# Reading a nanobody interface on a lipocalin-like protein

The target is a lipocalin-like protein from Marinigracilibium pacificum, possibly one domain of a longer chain. Its site is formed mostly by β-strands, with hydrophobic and polar side chains lying among many acidic ones.

Target sequence: MLKKSYFLIFACLFVFGLASCGNEEVVNSPLIGTKWIESKMVSENCDDPELNEIDDTGCSDGFCQNLTFTQSTIIHEFVENGQATVDDGPGLPYESDGTYIYADGEKFKYKIEGDKLTIYFDSKSEGDACDEYVVFVAEN

Starting nanobody: QVQLVESGGALVQPGGSLRLSCAASGFRSRKYYVRWYRQAPGKEREWVAGMSFIMGFKSYEDSVKGRFTISRDDARNTVYLQMNSLKPEDTAVYYCNVRRKGEYWGQGTQVTVSS

Predicted structure:
């Protein structure tokens, strides 16, 4: 049911027309409440074509990682032979703008296509030899 | 061929600090999970800390939380374990471990915490 939030506008900045103070309701909507299981890792468009690689073992080799997105944090688990390694603390705070995940002073391009989440962690502008990313599949 | 070489182990007094290094070579990609393990005399090897290559996620065994910090320098292919507030119970051989398709271990570096 709808929760009323008629709390006083804190006037995050006194600007006419700024009606939203306090918590933005959903900046990270497509990610919130989702859990993702590692499916594959890809290196492509490498300066050296022999470095191109697709590793699609995911969890089938008994070792993988999972991501859970809460309202405000990413919870990470390493899974080895069905046993999770404890994540450090309450998870990693994040924000998202529909194109990037911002966490720990870094930004990571991402996209969601059906039941797949792709997170990119390299770029050619940094002198890296490859475009690299990880594909996760939604847990249901 | 993959090689992991640990360094930085030393004798230190309780409450002291050390930084361990693990130089990695022979990997063609930076997509690997890095972990530190330790083994005290007469005990089984135990996991200490781990770090993902995605978003820099880090995890720690309960007894070292707040005292140890894992980090990596991708440009140098080197992983670090900063160990603060060392206790005699931290005395062990520390091993760097890398996992991706295979699993690789370094030779170990001895840390001794004693008065």
């Amino acid at each position: 049911m709808l929760k009323k939030s008629y709390f006083l506008i804190f006037a995050c900045l006194f600007v006419f027309g700024l009606a939203s103070c306090g918590n933005e309701e959903v900046v990270n909507s497509p990610l919130i409440g989702t859990k993702w299981i590692e499916s594959k890792m890809v290196s492509e468009n490498c300066d050296d074509p022999e470095l191109n690689e697709i590793d699609d073992t995911g969890c089938s080799d008994g070792f993988c990682q999972n991501l859970t997105f809460t309202q405000s944090t990413i919870i990470h688990e390493f899974v080895e032979n069905g046993q999770a390694t404890v994540d450090d603390g309450p998870g990693l705070p994040y924000e998202s703008d529909g194109t990037y995940i911002y966490a720990d002073g870094e930004k990571f391009k991402y996209k969601i296509e059906g039941d797949k989440l792709t997170i990119y962690f390299d770029s050619k502008s940094e002198g890296d030899a490859c475009d690299e990313y990880v594909v996760f599949v939604a847990e249901n | 061929q993959v090689q992991l070489v640990e360094s930085g182990g030393a004798l230190v007094q309780p409450g002291g600090s050390l930084r361990l290094s693990c130089a990695a070579s022979g990997f063609r990609s930076r997509k690997y999970y890095v972990r530190w393990y330790r083994q005290a005399p007469g005990k089984e090897r135990e996991w200490v800390a781990g770090m993902s290559f995605i978003m820099g996620f880090k995890s720690y065994e309960d007894s070292v939380k707040g005292r140890f910090t894992i980090s990596r320098d991708d440009a140098r292919n080197t992983v670090y374990l900063q160990m603060n507030s060392l206790k005699p119970e931290d005395t062990a051989v520390y091993y760097c471990n890398v996992r991706r398709k295979g699993e690789y271990w370094g030779q170990g570096t001895q840390v001794t915490v004693s008065s």

Every structure and binding effect here, however believable, is computed rather than measured. Numbering runs sequentially along each chain, not by an antibody scheme. Substituted residues belong to the nanobody, and their contact partners belong to the target. Each trial is compared with the parent sequence, the best design so far.

## The Phe78 patch and the acidic rim

Trial 1 changes tyrosine 33 to asparagine and arginine 100 to lysine. In CDR1, Tyr33 hydrogen-bonds to the target's Glu38 and Gln65 and lies against Phe63 and Phe78; in CDR3, Arg100 forms salt bridges with Glu53 and Asp55. The pair is predicted to be neutral, and the parent stays. Asn33 keeps all those partners except Glu38, while Lys100 only grazes the two acids. A small amide apparently does much of the ring's job.

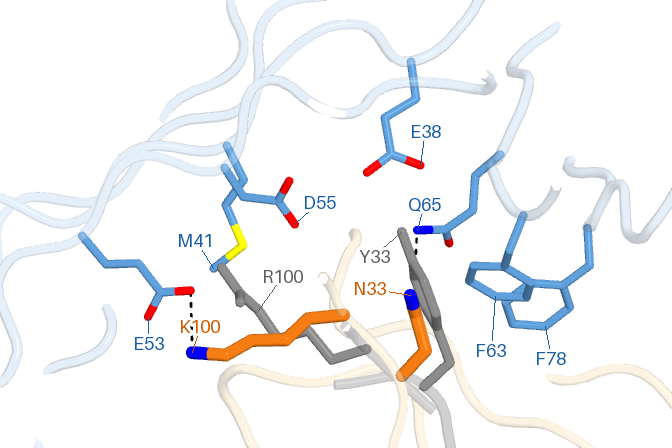
Tyrosine 33 to asparagine and arginine 100 to lysine near the target's Glu53, Asp55, Gln65 and Phe78, with old side chains gray, new ones orange and target residues blue. Dashes in these pictures mark polar contacts in a single prediction; a bond that most other predictions lack is treated as absent in the text.

Trial 2 takes tyrosine 33 to arginine, along with isoleucine 54 to proline at a CDR2 position resting on the target's Phe136. Predicted binding is weaker. Arg33 keeps Phe78 and reaches Asp87 but lacks the Gln65 bond, and Pro54 meets Phe121. The nanobody shifts, and its Met55 loses Ile101 and Ile119. Either the long cation or proline's constrained backbone could be responsible.

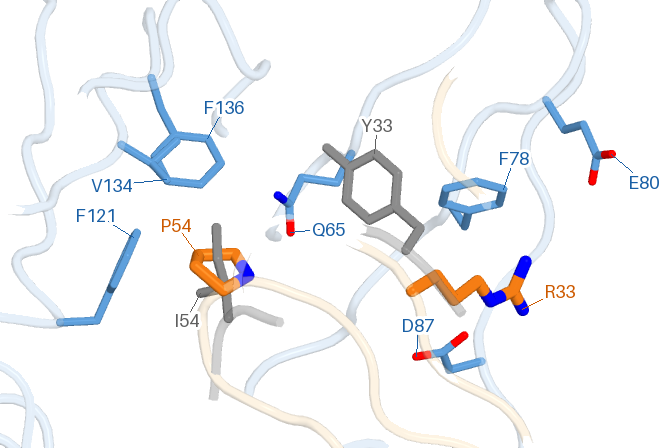
Tyrosine 33 to arginine and isoleucine 54 to proline, with the target's Phe78, Asp87, Phe121 and Phe136.

Trial 3 combines serine 29 to asparagine, at a hydrogen bond to the target's Glu132, with arginine 100 to valine, at the Glu53 and Asp55 bridges. This is expected to reduce affinity. The pose moves, Asn29 makes a backbone hydrogen bond with Glu126, and Val100 scarcely reaches Asp55. New salt bridges elsewhere seem not to compensate for removing a cation from this acidic spot.

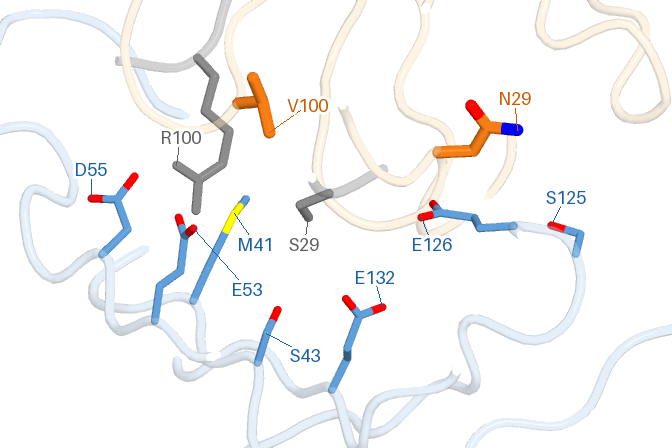
Serine 29 to asparagine and arginine 100 to valine, beside the target's Glu53, Asp55, Glu126 and Glu132.

## Around Gln65 and the neighbouring strands

Trial 4 changes serine 52 to glycine and phenylalanine 53 to tryptophan. Ser52 bonds to the target's Gln65 and touches Phe78, while Phe53 sits against Met41, Phe121 and Val134. Predicted binding is about the same, so the parent is retained. Gly52 has no stable partner and Trp53 keeps only Met41, but in the altered pose the nanobody's Arg28 and Arg30 find new salt bridges, which may offset the losses.

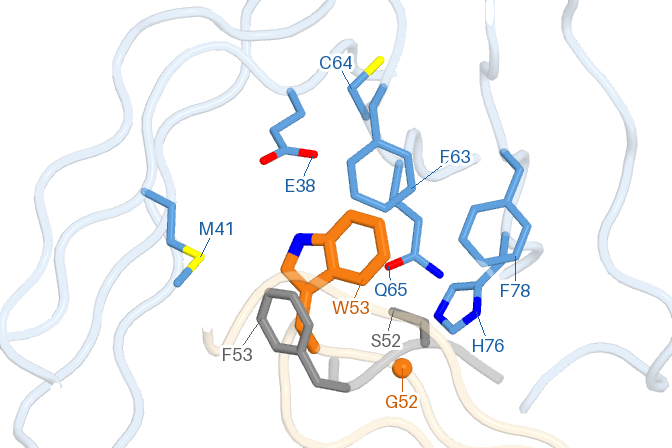
Serine 52 to glycine and phenylalanine 53 to tryptophan, with the target's Met41, Gln65 and Phe78.

Trial 5 alters two hydrogen-bond partners of the target's Gln65: tyrosine 33 to glutamine and serine 52 to alanine. The result is predicted to be deleterious. Both new residues touch Phe78, and Ala52 also meets His76, but neither bonds to Gln65. Losing both bonds together is a plausible cause.

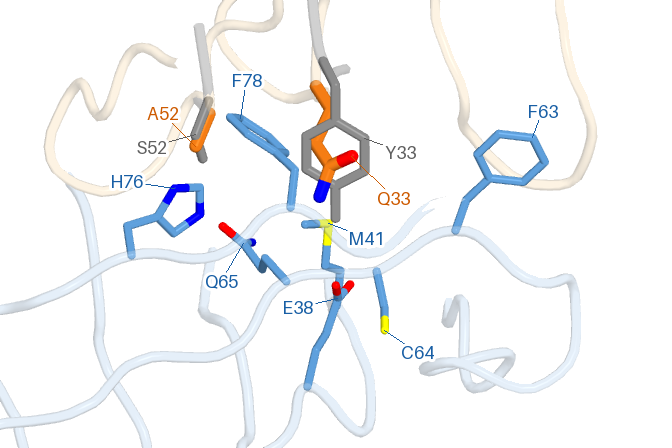
Tyrosine 33 to glutamine and serine 52 to alanine, around the target's Gln65, His76 and Phe78.

Trial 6 makes arginine 35 to aspartate and serine 59 to methionine. Arg35 pairs with the target's Glu80, whereas Ser59 just brushes Phe78 and Asp87. Little change in affinity is expected, and neither substitution is kept. Asp35 has no lasting contact, and Met59 hardly touches Asp87. The nanobody repositions and gains three salt bridges through CDR1, perhaps masking the cost of the charge reversal.

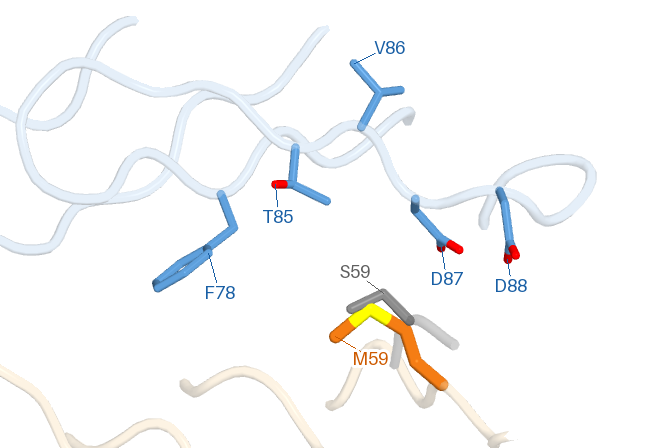
Serine 59 to methionine, near the target's Phe78 and Asp87.

## Met41, Glu132 and the CDR2 contacts

Trial 7 pairs lysine 31 to arginine with tyrosine 33 to asparagine. Lys31 lies on the target's Met41 and Phe121 and bonds to Ser43; Tyr33 occupies the patch around Gln65. The pair is expected to enhance affinity, and both enter the parent sequence. Arg31 keeps Met41 and adds a salt bridge to Glu132, while Asn33 holds Gln65, Phe63 and Phe78. Because Asn33 brought no predicted gain in trial 1, arginine's broad charged group is the likelier contributor, though it is not tested alone.

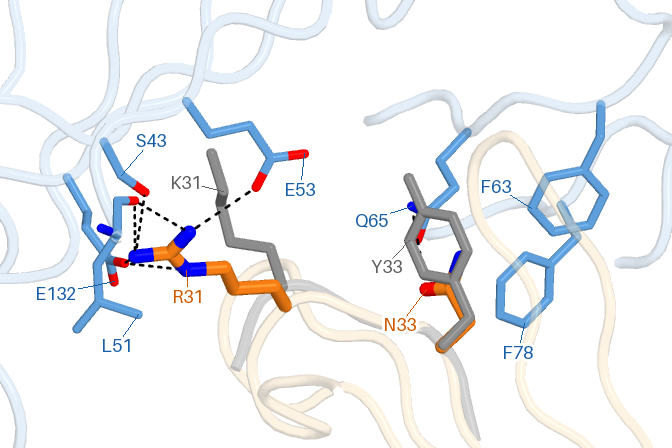
Lysine 31 to arginine and tyrosine 33 to asparagine, with the target's Ser43, Gln65, Phe78 and Glu132.

Trial 8 changes arginine 30 to tryptophan and phenylalanine 53 to serine. In this parent, Arg30 pairs with the target's Glu132, and Phe53 only skims Glu38, Met41 and Gln65. Predicted binding weakens. Trp30 rests on Ser123 and Ser53 bonds to Gln65, probably a poor exchange for a salt bridge and an aromatic ring.

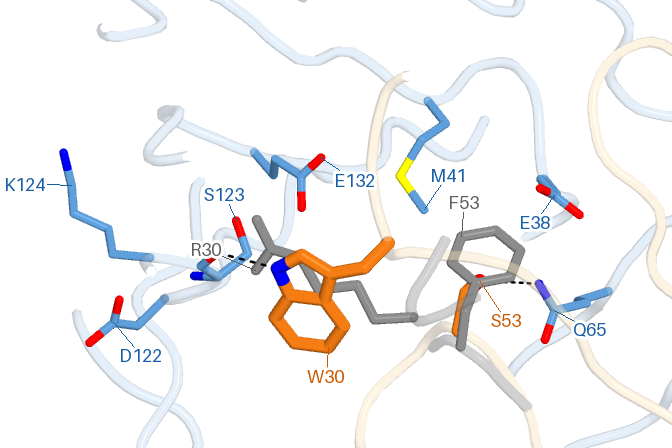
Arginine 30 to tryptophan and phenylalanine 53 to serine, near the target's Gln65, Ser123 and Glu132.

Trial 9 repeats phenylalanine 53 to serine and adds phenylalanine 57 to alanine, where the ring contacts the target's Leu67, Ile74, His76 and Leu92. Predicted binding is far weaker. Ser53 again finds Gln65, but Ala57 retains only His76 and the nanobody shifts. The drop exceeds that in trial 8, suggesting that this largely hydrophobic patch needs a bulky partner.

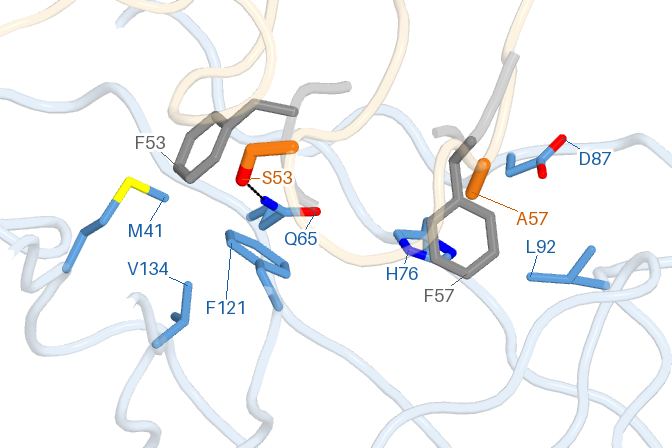
Phenylalanine 53 to serine and phenylalanine 57 to alanine, with the target's Gln65, His76 and Leu92.

Trial 10 makes arginine 31 to glycine and arginine 100 to tyrosine. The first arginine contacts the target's Met41 and Glu132, the second Glu53 and Asp55. This is predicted to be strongly deleterious. The pose changes, and both replacements make only glancing contacts. Removing two cations from so acidic a surface is the likely reason.

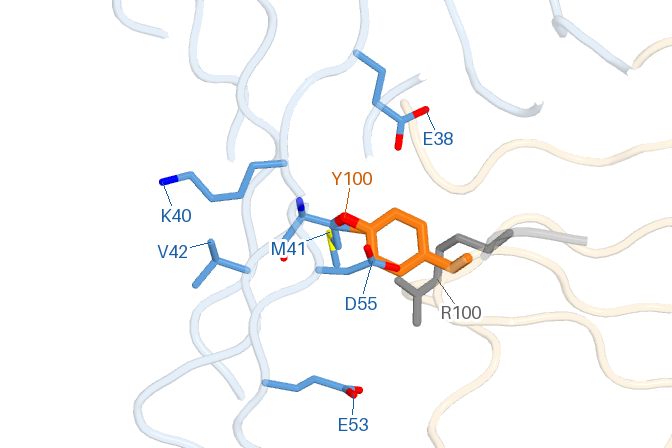
Arginine 100 to tyrosine, near the target's Glu38, Met41, Glu53 and Asp55.

Trial 11 revisits those salt-bridging positions with arginine 31 to alanine and arginine 100 to leucine. Affinity is expected to fall, though less steeply than in trial 10. Ala31 still packs against the target's Met41, and Leu100 barely reaches Asp55. The retained packing may soften the loss, but neither side chain can pair with an acid.

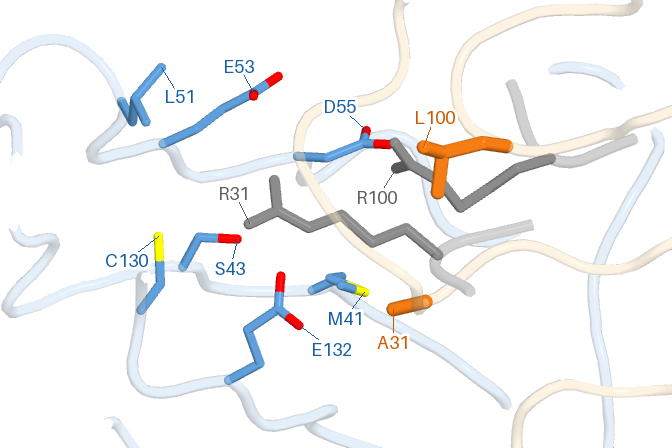
Arginine 31 to alanine and arginine 100 to leucine, with the target's Met41, Glu53, Asp55 and Glu132.

Trial 12 changes asparagine 33 to arginine, at the contact with the target's Gln65, Phe63 and Phe78, and phenylalanine 53 to leucine, at a light contact with Met41 and its neighbours. The prediction is weaker binding. Leu53 settles against Met41, but Arg33 finds no steady partner as the pose moves. Together with trial 2, this suggests that arginine fits position 33 poorly.

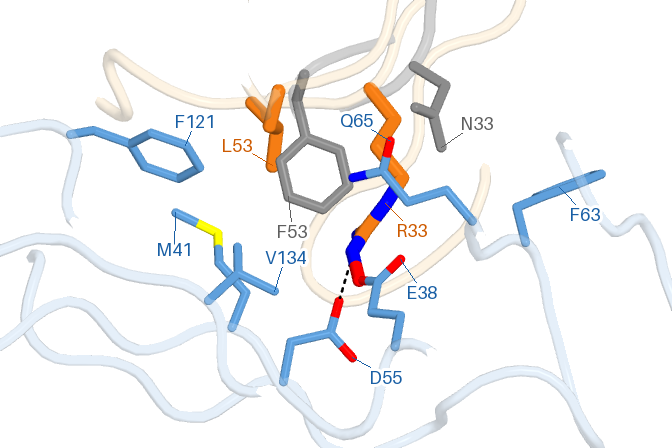
Asparagine 33 to arginine and phenylalanine 53 to leucine, beside the target's Met41, Phe63 and Gln65.

## Asp61, Phe63 and the edges of the site

Trial 13 combines serine 52 to arginine with arginine 99 to lysine. Ser52 bonds to the target's Gln65 and His76 and touches Phe78; Arg99 bridges Asp61 and Glu80 and lies on Phe63. A large loss of affinity is expected. In the displaced pose, Arg52 keeps just a His76 bond and Lys99 merely grazes Phe63. Arginine may crowd position 52, and lysine may lack the geometry needed at 99.

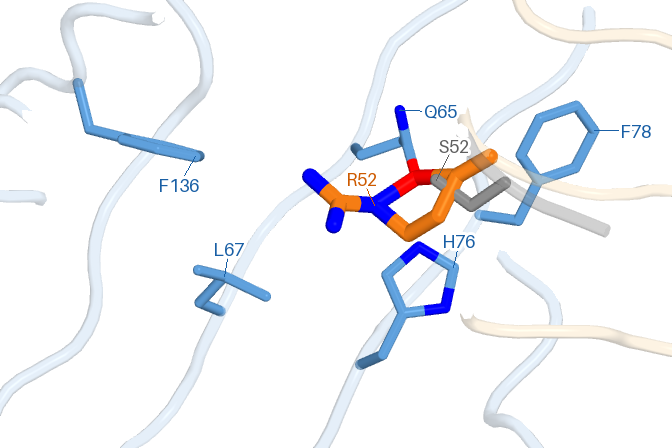
Serine 52 to arginine, among the target's Gln65, His76 and Phe78.

Trial 14 changes arginine 28 to lysine and glutamate 103 to glutamine. Arg28 rests on the target's Leu51, and Glu103 sits close to the similarly charged Glu80. The pair is predicted to be beneficial and becomes the parent sequence. Lys28 keeps Leu51, while Gln103 bonds to Asp61 and packs against Phe63. The nanobody's Arg35 and Arg99 give up Glu80, and Arg35 gains Phe63, Phe78 and the Cys64 backbone. Relief of charge repulsion is an attractive explanation, although the two substitutions are not separated.

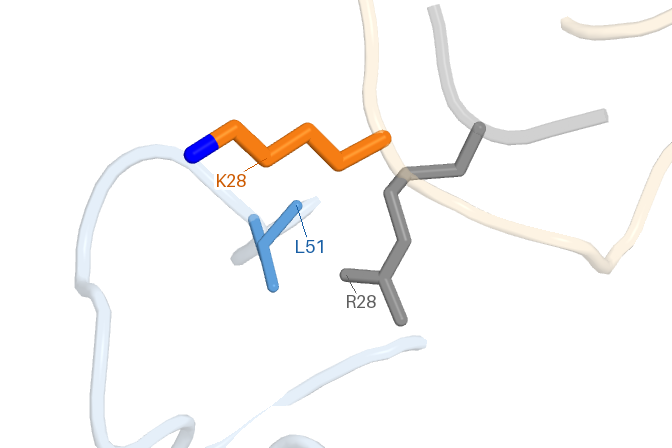
Arginine 28 to lysine, next to the target's Leu51.

## The hydrophobic pocket and the CDR3 contacts

Trial 15 makes phenylalanine 53 to tyrosine and arginine 100 to lysine. Phe53 now packs against the target's Met41, Phe121 and Val134, and Arg100 engages Ser43 and Glu53. The effect is predicted to be neutral, leaving the parent in place. Tyr53 preserves the packing and adds a Glu38 bond; Lys100 keeps Glu53 but loses Ser43. The ring and the charge, probably the features that matter, both survive.

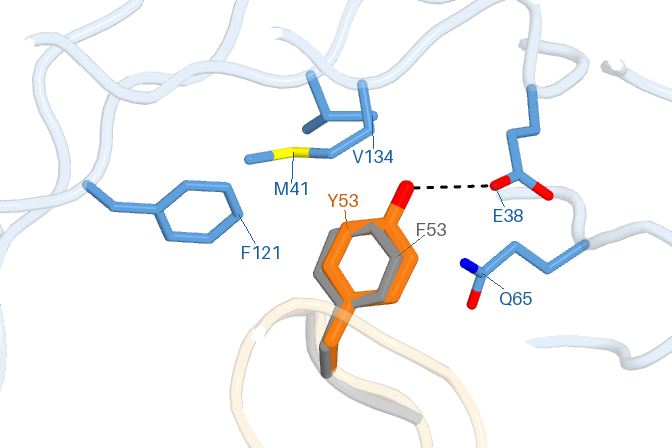
Phenylalanine 53 to tyrosine, with the target's Glu38, Met41, Phe121 and Val134.

Trial 16 joins phenylalanine 53 to tyrosine with methionine 55 to phenylalanine. Met55 occupies a pocket lined by the target's Ile74, Leu92, Ile101, Phe108 and Ile119. Predicted affinity is essentially unchanged, and the parent stands. Phe55 touches the same residues, so the pocket seems to accept either hydrophobic shape. Tyr53 bonds to Glu38 and Gln65 without evident benefit, perhaps because such bonds only replace ones made to water.

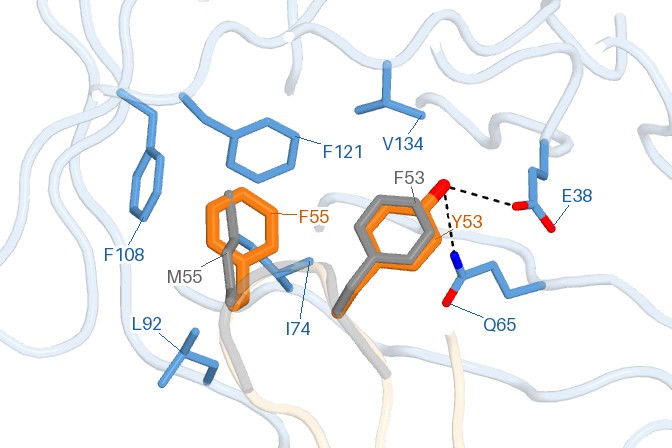
Phenylalanine 53 to tyrosine and methionine 55 to phenylalanine, with the target's Glu38, Gln65, Ile74 and Phe108.

Trial 17 couples methionine 55 to phenylalanine, in that pocket, with arginine 99 to isoleucine. Arg99 bridges the target's Glu38 and Asp61, packs against Thr57 and Phe63, and bonds to the backbone of Gly58 and Phe63. Predicted binding is much weaker. Phe55 keeps the pocket contacts, but Ile99 retains only the Phe63 packing. Since Phe55 is tolerated in trial 16, the loss of arginine's polar network is the probable cause.

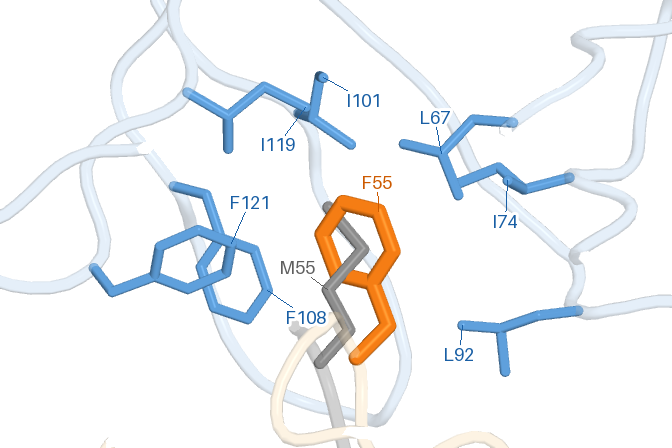
Methionine 55 to phenylalanine, among the target's Ile74, Leu92, Ile101, Phe108 and Ile119.

Trial 18 tests methionine 55 to phenylalanine with arginine 100 to lysine, at the pocket and at the target's Ser43 and Glu53 respectively. The pair is predicted to be neutral and is not carried forward. Phe55 fills the pocket and Lys100 bridges Glu53, again suggesting that position 100 needs a positive charge more than arginine itself.

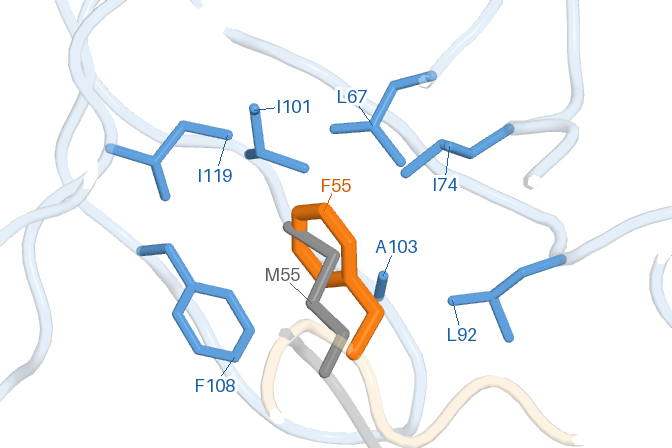
Methionine 55 to phenylalanine, with the target's Leu67, Ile74, Phe108 and Ile119.

## What the target wants from a binder

The best design comes from trial 14 and carries Lys28, Arg31, Asn33 and Gln103. Its modelled interface is confident, and its predicted binding is far stronger than that of the starting nanobody.

Final sequence: QVQLVESGGALVQPGGSLRLSCAASGFKSRRYNVRWYRQAPGKEREWVAGMSFIMGFKSYEDSVKGRFTISRDDARNTVYLQMNSLKPEDTAVYYCNVRRKGQYWGQGTQVTVSS

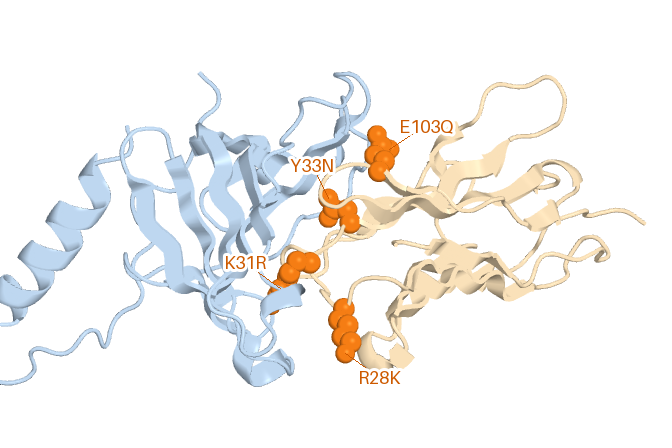
The final complex, with the target pale blue, the nanobody pale orange and side chains that differ from the start as orange spheres.

The predictions favor a hydrophobic CDR2 flanked by positive charges. On the nanobody, they support an aromatic ring at 53 against the target's Met41, Phe121 and Val134, methionine or phenylalanine at 55 in the pocket, and phenylalanine at 57 against Ile74, His76 and Leu92. Asparagine or tyrosine at 33 and serine at 52 supply hydrogen bonds to the target's Gln65.

For the target's acids, the predictions favor arginine at 31 facing Glu126 and Glu132, arginine specifically at 99 facing Glu38 and Asp61, and either arginine or lysine at 100 facing Glu53. Neutral glutamine appears preferable to glutamate at 103.

Because substitutions come in pairs, these assignments remain inferences. They argue against arginine at 33 or 52, proline at 54, shrinking the rings at 53 and 57, losing both Gln65 bonds, and removing the positive charge at 31, 99 or 100.